User: The target is a bacterial DUF402 domain-containing protein.

Target sequence: MKYFEIVEAPEHKYAPRVKNWYGKIDVRDICIKKYPDLPKRELFVIESSEKTIFTDIILFPFLLLSPNVMDVIKMHHERCFYREVILLDQLNGKSELYYLPVFDETEKLLIRNREDLMQEEEVNLKKEIFWIRDSFKRHTIISLELAESLLWREITGLGIKEVKLYTN

Starting minibinder: EKTFFDLLMEFAKKNGLSPLEALRLFRRFLRKKGKNEELKELRKSFKGGKVSDANNKRLIKAFEEFQKEYAKQ

Here is the predicted structure of the unmutated complex.
């Protein structure tokens, strides 16, 4: 089964920059255990310009998904927890709705470098989107099928890199 | 075995393009060449359905033609 990590895309150069997330949402609280404690809706002001692009996927300060992305995830029978996030663009006088998803996270899977291909274990998860924590970094992993669906729908801010997964 | 998606991703990486930019170029090529059947099969993926093996092979062939035309620019 092929898996991909969601990474920065070129259009993220123009992504809205969220301001003042400190004190509103702690990144460490974005997990299943603390999901009930996350605010159901939160407003963030953004730093913007005339070049700002509201991409469907935003990576900083944390993962934010447009309604279009959430619709694709639902088509793939992925239930996920999420909270609403409103990005307020004061400069251009508009606001945009995003979702802050909370996916399952595992420490039982690792990302293997390409040099270790000789004894590749088959990994076949029923999940099409999930988190892997490698040391101090969280990686968002999607299946080939979900990556294809997102791409064919022209989802913006979709940077993807193929990764090899193994159990350890 | 390589799929259409594999070819698209390899092309994007080789040419310093995002996957979305690469897809848009390929769609433009298909429209310019009047390949409406390939465009219809491309759109069927939006329904969450899989492209048939025969149509995947047609997309691969069309993409290889696109790569040749792109290399001439």
């Amino acid at each position: 089964m092929k898996y991909f990590e969601i990474v920065e895309a070129p259009e993220h150069k123009y992504a809205p920059r969220v301001k003042n997330w400190y004190g509103k949402i702690d990144v460490r609280d974005i997990c299943i255990k603390k999901y009930p404690d996350l605010p159901k809706r939160e407003l963030f002001v953004i730093e913007s310009s005339e070049k700002t692009i509201f991409t469907d996927i935003i990576l900083f300060p944390f993962l934010l998904l447009s309604p279009n992305v959430m619709d694709v995830i639902k088509m793939h029978h992925e239930r996920c927890f999420y909270r609403e996030v409103i990005l307020l663009d004061q400069l251009n006088g508009k606001s945009e709705l995003y979702y802050l998803p909370v996916f399952d996270e595992t420490e039982k899977l690792l990302i293997r470098n390409r040099e270790d291909l000789m004894q590749e274990e088959e990994v076949n998860l029923k999940k099409e989107i999930f988190w892997i924590r490698d040391s101090f970094k969280r990686h968002t992993i999607i299946s080939l099928e979900l990556a294809e669906s997102l791409l064919w729908r022209e989802i913006t801010g979709l940077g993807i890199k193929e990764v090899k997964l193994y159990t350890n | 075995e390589k799929t259409f998606f594999d070819l698209l991703m390899e092309f994007a990486k080789k040419n310093g393009l995002s996957p979305l930019e690469a897809l848009r170029l390929f769609r433009r090529f298909l429209r310019k060449k009047g390949k409406n059947e390939e465009l219809k099969e491309l759109r069927k993926s939006f329904k969450g359905g899989k492209v048939s093996d025969a149509n995947n092979k047609r997309l691969i062939k069309a993409f290889e033609e696109f790569q040749k035309e792109y290399a001439k620019q």

Every structure and binding outcome here is computed, not measured.

What does p.Phe4Ile/p.Phe5Met/p.Ser18Arg do to the binder?

Advisor: The starting design, our reference, has no reliable pose, so its contacts are unknown. This mutant is less likely to bind, by the model. It cannot be placed reliably either, leaving the cause open.

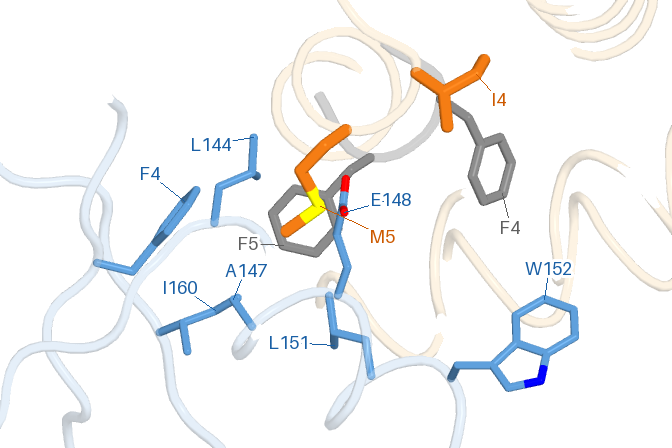
Binder mutations p.Phe5Met/p.Phe4Ile (old side chains gray, new orange), with target residues including Leu151 and Trp152 in blue. The close-ups each come from a single predicted structure, whose polar contacts are dashed; a bond that most other predictions lack is treated as absent in the text.

User: And p.Ser18His/p.Arg27Lys/p.Leu42Tyr?

Advisor: These sit in a loop, helix 2 and helix 3, again with unknown contacts. Predicted affinity falls, with no trustworthy pose to explain why.

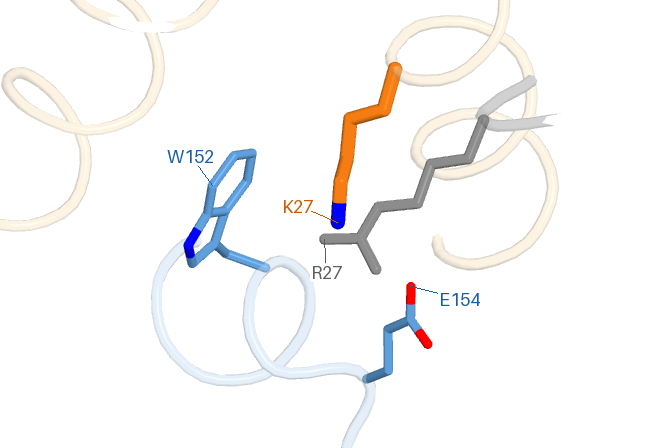
Mutation p.Arg27Lys with target Trp152 and Glu154.

User: What about p.Lys44Arg/p.Asp53Arg/p.Lys61Arg?

Advisor: Their contacts, from helix 3, a loop and helix 4, are likewise unknown. The mutant is predicted to bind more tightly and becomes the reference. A pose emerges, though among the new arginines only Arg53 even grazes the target, at Glu148. Extra positive charge may suit this acidic neighborhood.

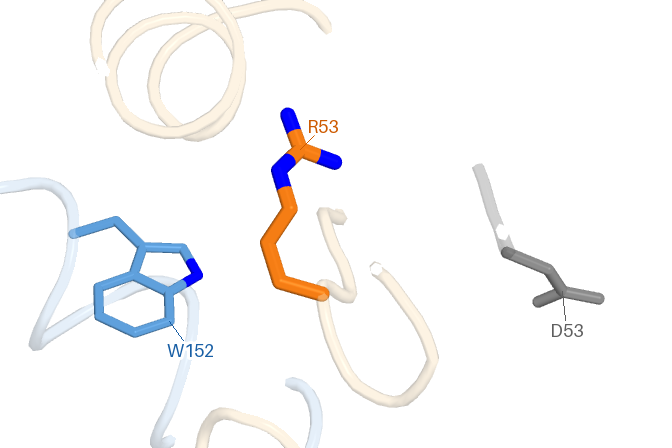
Mutation p.Asp53Arg with target Trp152.

User: How does p.Phe4Met/p.Met9Tyr/p.Val51His fare?

Advisor: Binder Phe4 and Val51 rest against target Trp152, and Met9 against target Ile160. Predicted affinity hardly changes, so the reference stays. Met4 and His51 lose contact, while Tyr9 meets target Phe4 and Ile160 and hydrogen-bonds to the target's Glu162 backbone. Gains in the shifted pose may offset the losses.

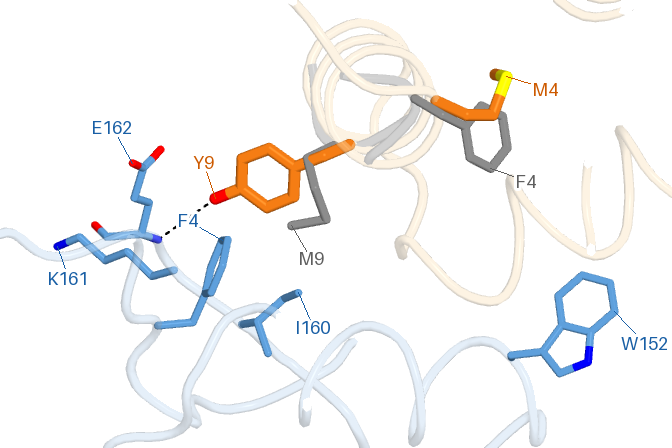
Mutations p.Met9Tyr/p.Phe4Met with target Phe4, Trp152, Ile160 and Glu162.

User: And p.Leu20Phe/p.Gly49Ala/p.Lys50Glu?

Advisor: Leu20, in binder helix 2, lies against target Glu154 and Thr156; loop residues Gly49 and Lys50 both brush target Ser149. Predicted affinity falls sharply, and the pose becomes uncertain. Crowding or the charge reversal could be responsible.

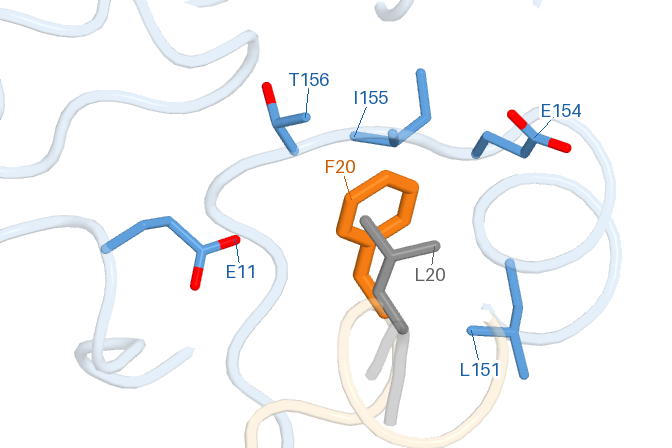
Mutation p.Leu20Phe with target Glu154 and Thr156.

User: What happens with p.Asp6Glu/p.Gly16Asn?

Advisor: Asp6, in binder helix 1, forms a salt bridge with target Lys2; loop residue Gly16 has no stable contact. The pair is predicted to improve binding and is carried forward. Glu6 keeps the bridge and Asn16 gains no partner, so these contacts do not explain the improvement.

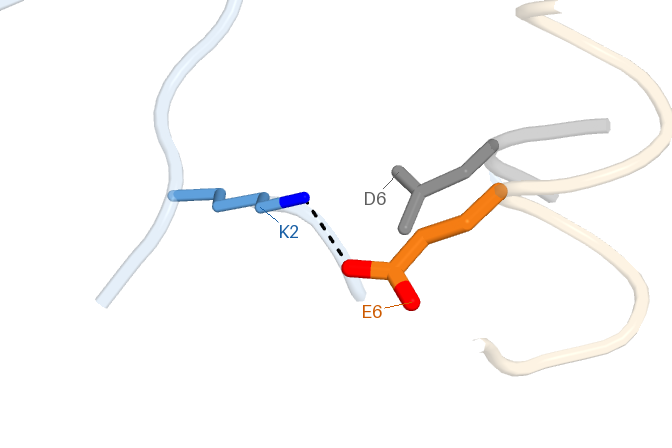
Mutation p.Asp6Glu with target Lys2.

User: What about p.Pro19Phe/p.Val51His?

Advisor: Pro19, in binder helix 2, nestles against target Leu151 and Ile160, and Val51 against target Glu148 and Trp152. The mutant is far less likely to bind, by the model, and has no dependable pose. His51 is tolerated in an earlier combination, so suspicion leans toward the bulky Phe19.

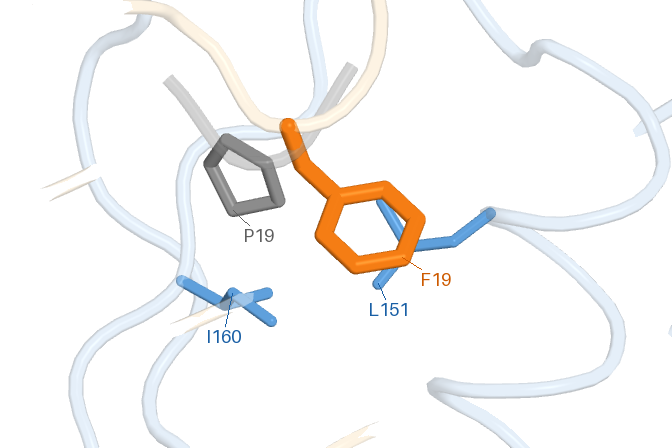
Mutation p.Pro19Phe with target Leu151 and Ile160.

User: And p.Asn36Arg/p.Gly49Glu/p.Val51Pro?

Advisor: Binder Asn36 has no lasting contact, Gly49's backbone now hydrogen-bonds to target Ser149 and Arg153, and Val51 meets target Glu148 and Trp152. Predicted affinity falls steeply, leaving no clear pose. Losing a flexible glycine while adding a rigid proline may distort the loop.

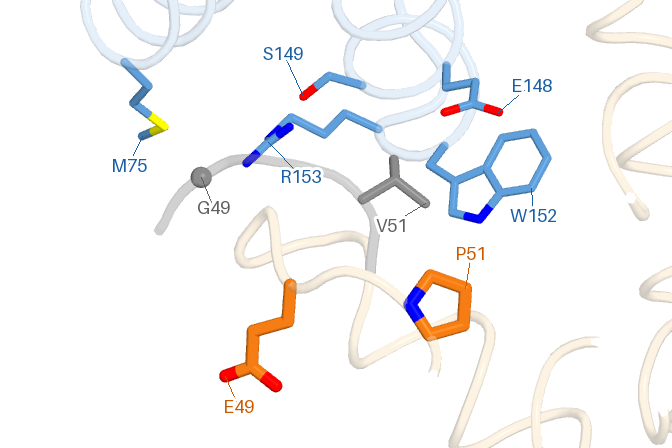
Mutations p.Val51Pro/p.Gly49Glu with target Glu148, Ser149, Trp152 and Arg153.

User: How about p.Phe4Tyr/p.Arg27His/p.Leu42Ile?

Advisor: Binder Phe4 and Leu42 lean on target Trp152; Arg27 hydrogen-bonds to its backbone and forms a salt bridge with target Glu154. The mutant is predicted to bind more weakly. Tyr4 hydrogen-bonds to target Glu148 and Trp152, and His27 and Ile42 touch that tryptophan, but binder Phe5 and Leu8 leave it. The lost packing and salt bridge probably outweigh the gains.

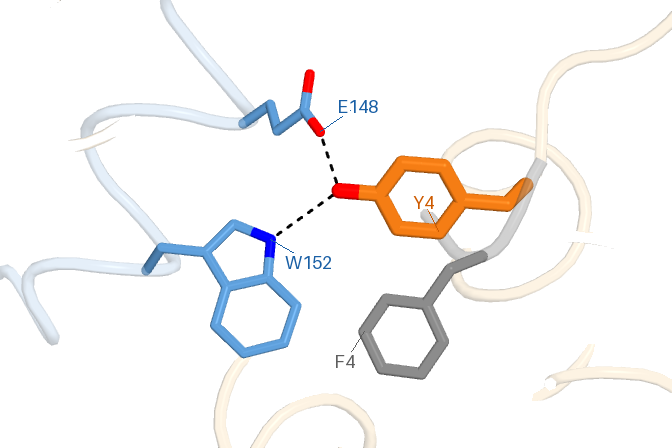
Mutation p.Phe4Tyr with target Glu148 and Trp152.

User: And p.Gly48Val/p.Gly49Tyr/p.Val51Gln?

Advisor: In this binder loop, Gly48 grazes target Met75, Gly49 bonds to target Ser149 and Arg153, and Val51 contacts target Glu148 and Trp152. The changes are predicted to impair binding severely. No reliable pose remains, perhaps because larger side chains cannot fit where the glycines sit.

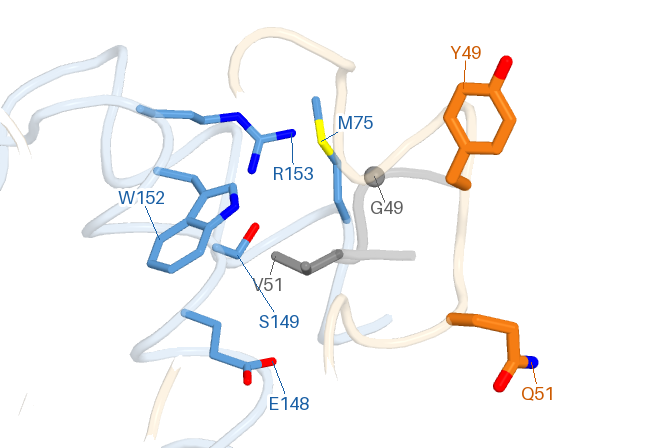
Mutations p.Gly49Tyr/p.Val51Gln with target Ser149, Trp152 and Arg153.

User: What does p.Leu20Asn/p.Phe46Met/p.Gly49Glu do?

Advisor: Binder Leu20 touches target Glu154, Phe46 lies against target Trp152 and Arg153, and Gly49 makes its backbone hydrogen bonds. Predicted affinity falls greatly, and placement becomes unreliable. Positions 20 and 49 both feature in earlier large losses, making them plausible causes, though neither is isolated.

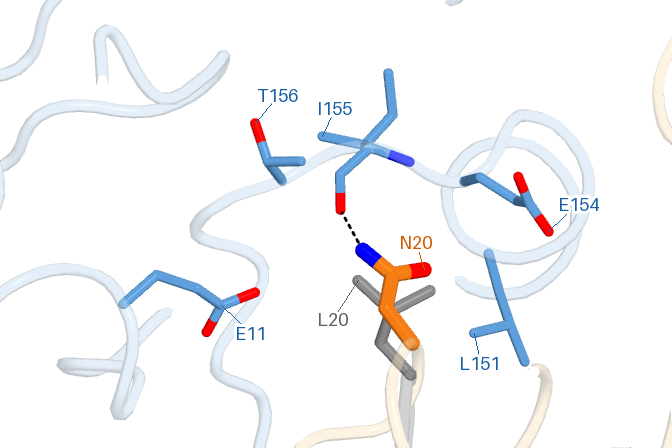
Mutation p.Leu20Asn with target Glu154 and Thr156.

User: And p.Met9Val/p.Ser45Val?

Advisor: Binder Met9 contacts target Ile160, while Ser45 skims target Trp152. This mutant is predicted to bind more weakly. Val9 keeps that position's contact and Val45 has none, but the pose shifts and binder Phe4, Phe5 and Leu8 lose target Trp152. A shorter, branched residue at position 9 may reposition helix 1.

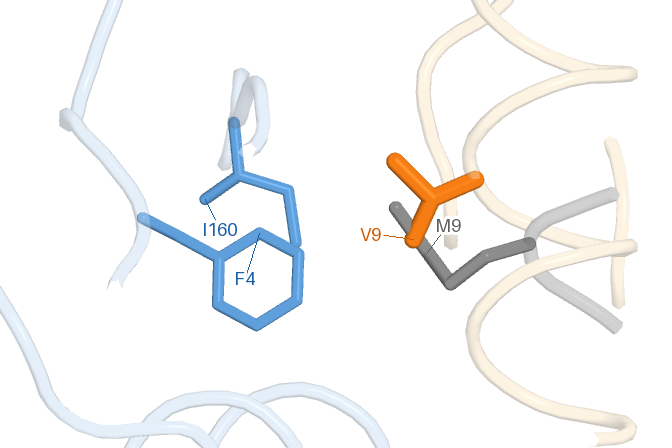
Mutation p.Met9Val with target Phe4 and Ile160.

User: What about p.Leu8Ile/p.Ser45Val/p.Phe46Met?

Advisor: All three original residues touch target Trp152, Ser45 only lightly, and Phe46 also meets target Arg153. Predicted affinity rises sharply, making this the reference. Each replacement packs against Trp152, with Ile8 also reaching target Leu151 and Met46 target Glu154. A snugger hydrophobic fit around the tryptophan may outweigh contacts lost at binder Leu42, Lys50 and Val51. No single mutation can take the credit.

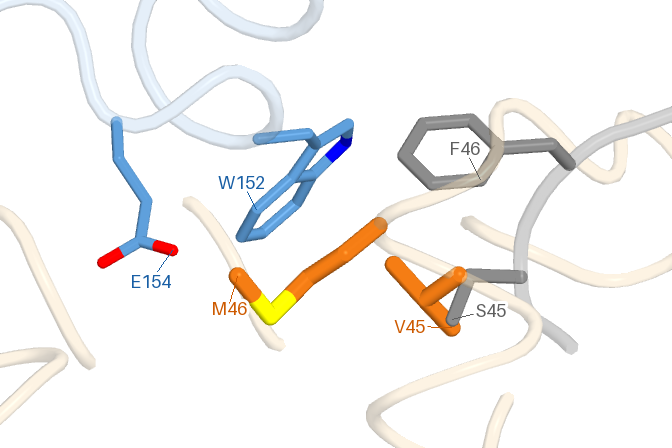
Mutations p.Phe46Met/p.Ser45Val with target Trp152 and Glu154.

User: And p.Lys13Asn/p.Arg31Lys/p.Glu64Arg?

Advisor: None of these helical residues holds a target contact. Predicted affinity stays about level, and the reference stands. The replacements make no stable contact either, which probably explains it.

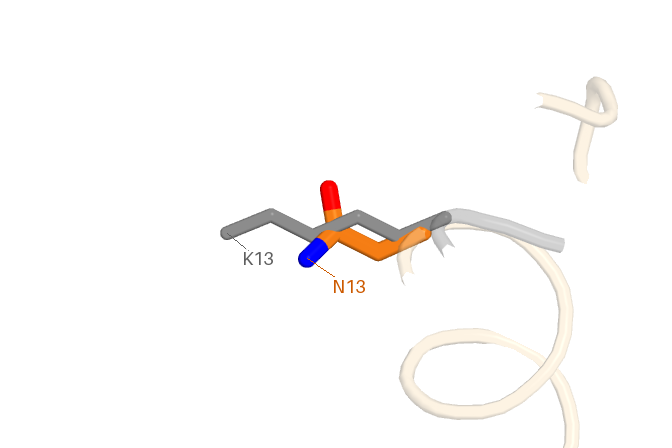
Mutation p.Lys13Asn, with no target residue near enough to draw.

User: How does p.Leu20His/p.Val45Tyr/p.Met46Val fare?

Advisor: Binder Leu20 sits against target Glu154 and Thr156; Val45 and Met46 share target Trp152, with Met46 also on Glu154. By the model, the mutant is much less likely to bind. Its pose is unresolved; reshaping both patches may spoil their fit.

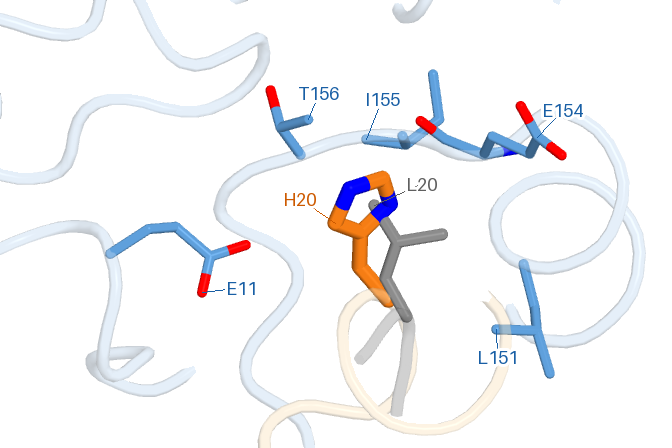
Mutation p.Leu20His with target Glu154 and Thr156.

User: And p.Lys35Phe/p.Val51Pro?

Advisor: Neither loop residue engages the target in this reference. Predicted binding is essentially unchanged, so the reference remains. Neither replacement engages it either. Pro51 is thus tolerated here, perhaps because this position has left the interface.

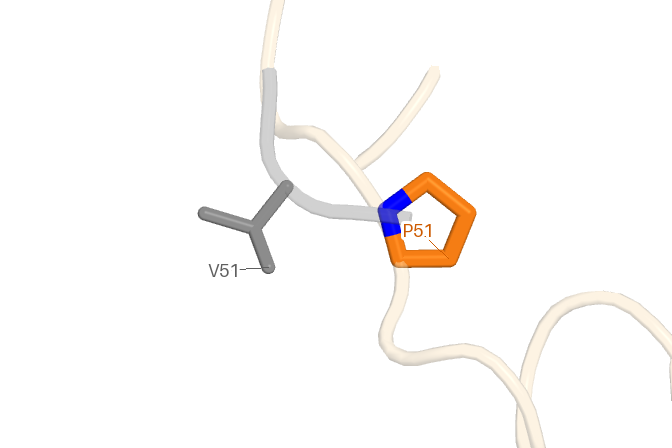
Mutation p.Val51Pro, with no target residue within drawing range.

User: What about p.Leu20Asn/p.Arg27Lys/p.Val45Ala?

Advisor: Binder Leu20 contacts target Glu154 and Thr156, Arg27 pairs with that glutamate's charge, and Val45 touches target Trp152. The mutant is predicted to bind far more weakly, without a credible pose. Polar asparagine and small alanine may sacrifice packing, and lysine may not reproduce arginine's bridge.

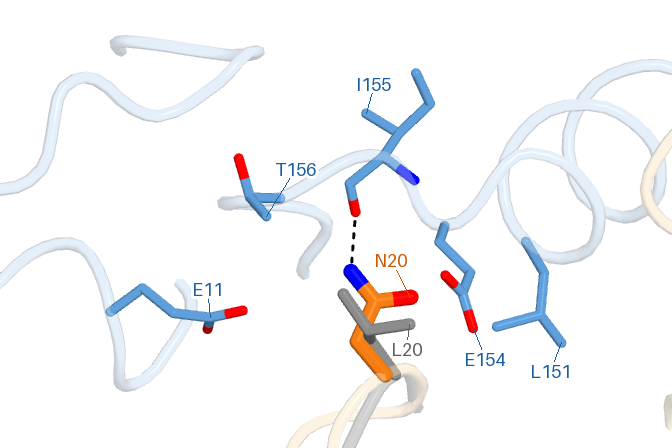
Mutation p.Leu20Asn with target Leu151, Glu154 and Thr156.

User: Which design comes out best, and what does this target want?

Advisor: The best carries p.Asp6Glu/p.Leu8Ile/p.Gly16Asn/p.Lys44Arg/p.Ser45Val/p.Phe46Met/p.Asp53Arg/p.Lys61Arg. It is predicted to bind far more tightly than the start, with a confidently modelled interface.

Final sequence: EKTFFELIMEFAKKNNLSPLEALRLFRRFLRKKGKNEELKELRRVMKGGKVSRANNKRLIRAFEEFQKEYAKQ

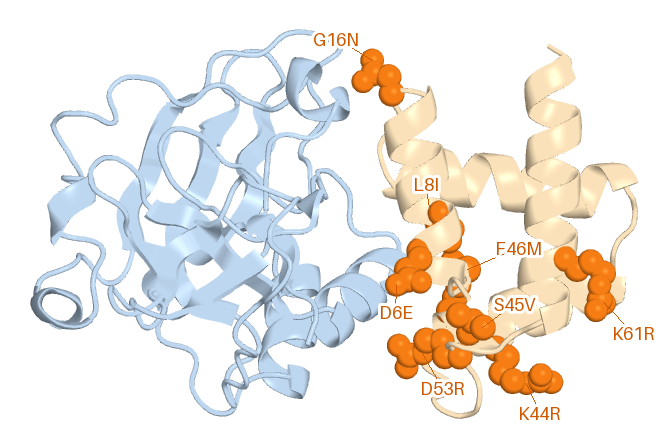
The final complex, with the target pale blue, the binder pale orange and side chains that differ from the start as orange spheres.

The predictions favor hydrophobic side chains around target Leu151 and Trp152, supplied by binder Phe4, Phe5, Ile8, Pro19, Leu23, Val45 and Met46, with Phe5 reaching most widely. Beside them, they favor binder Met9 against target Ile160 and binder Leu20 against target Glu154 and Thr156. Complementary charges complete the interface: binder Glu6 pairs with target Lys2, and binder Arg24 and Arg27 with target Glu154.

They disfavor aromatic or polar replacements for binder Leu20, a bulky ring at position 19, and replacing Arg27 or Gly49. Those warnings are inferences, since each comes from combined mutations. Changes at binder positions 13, 31, 35 and 64, outside the interface, make little predicted difference.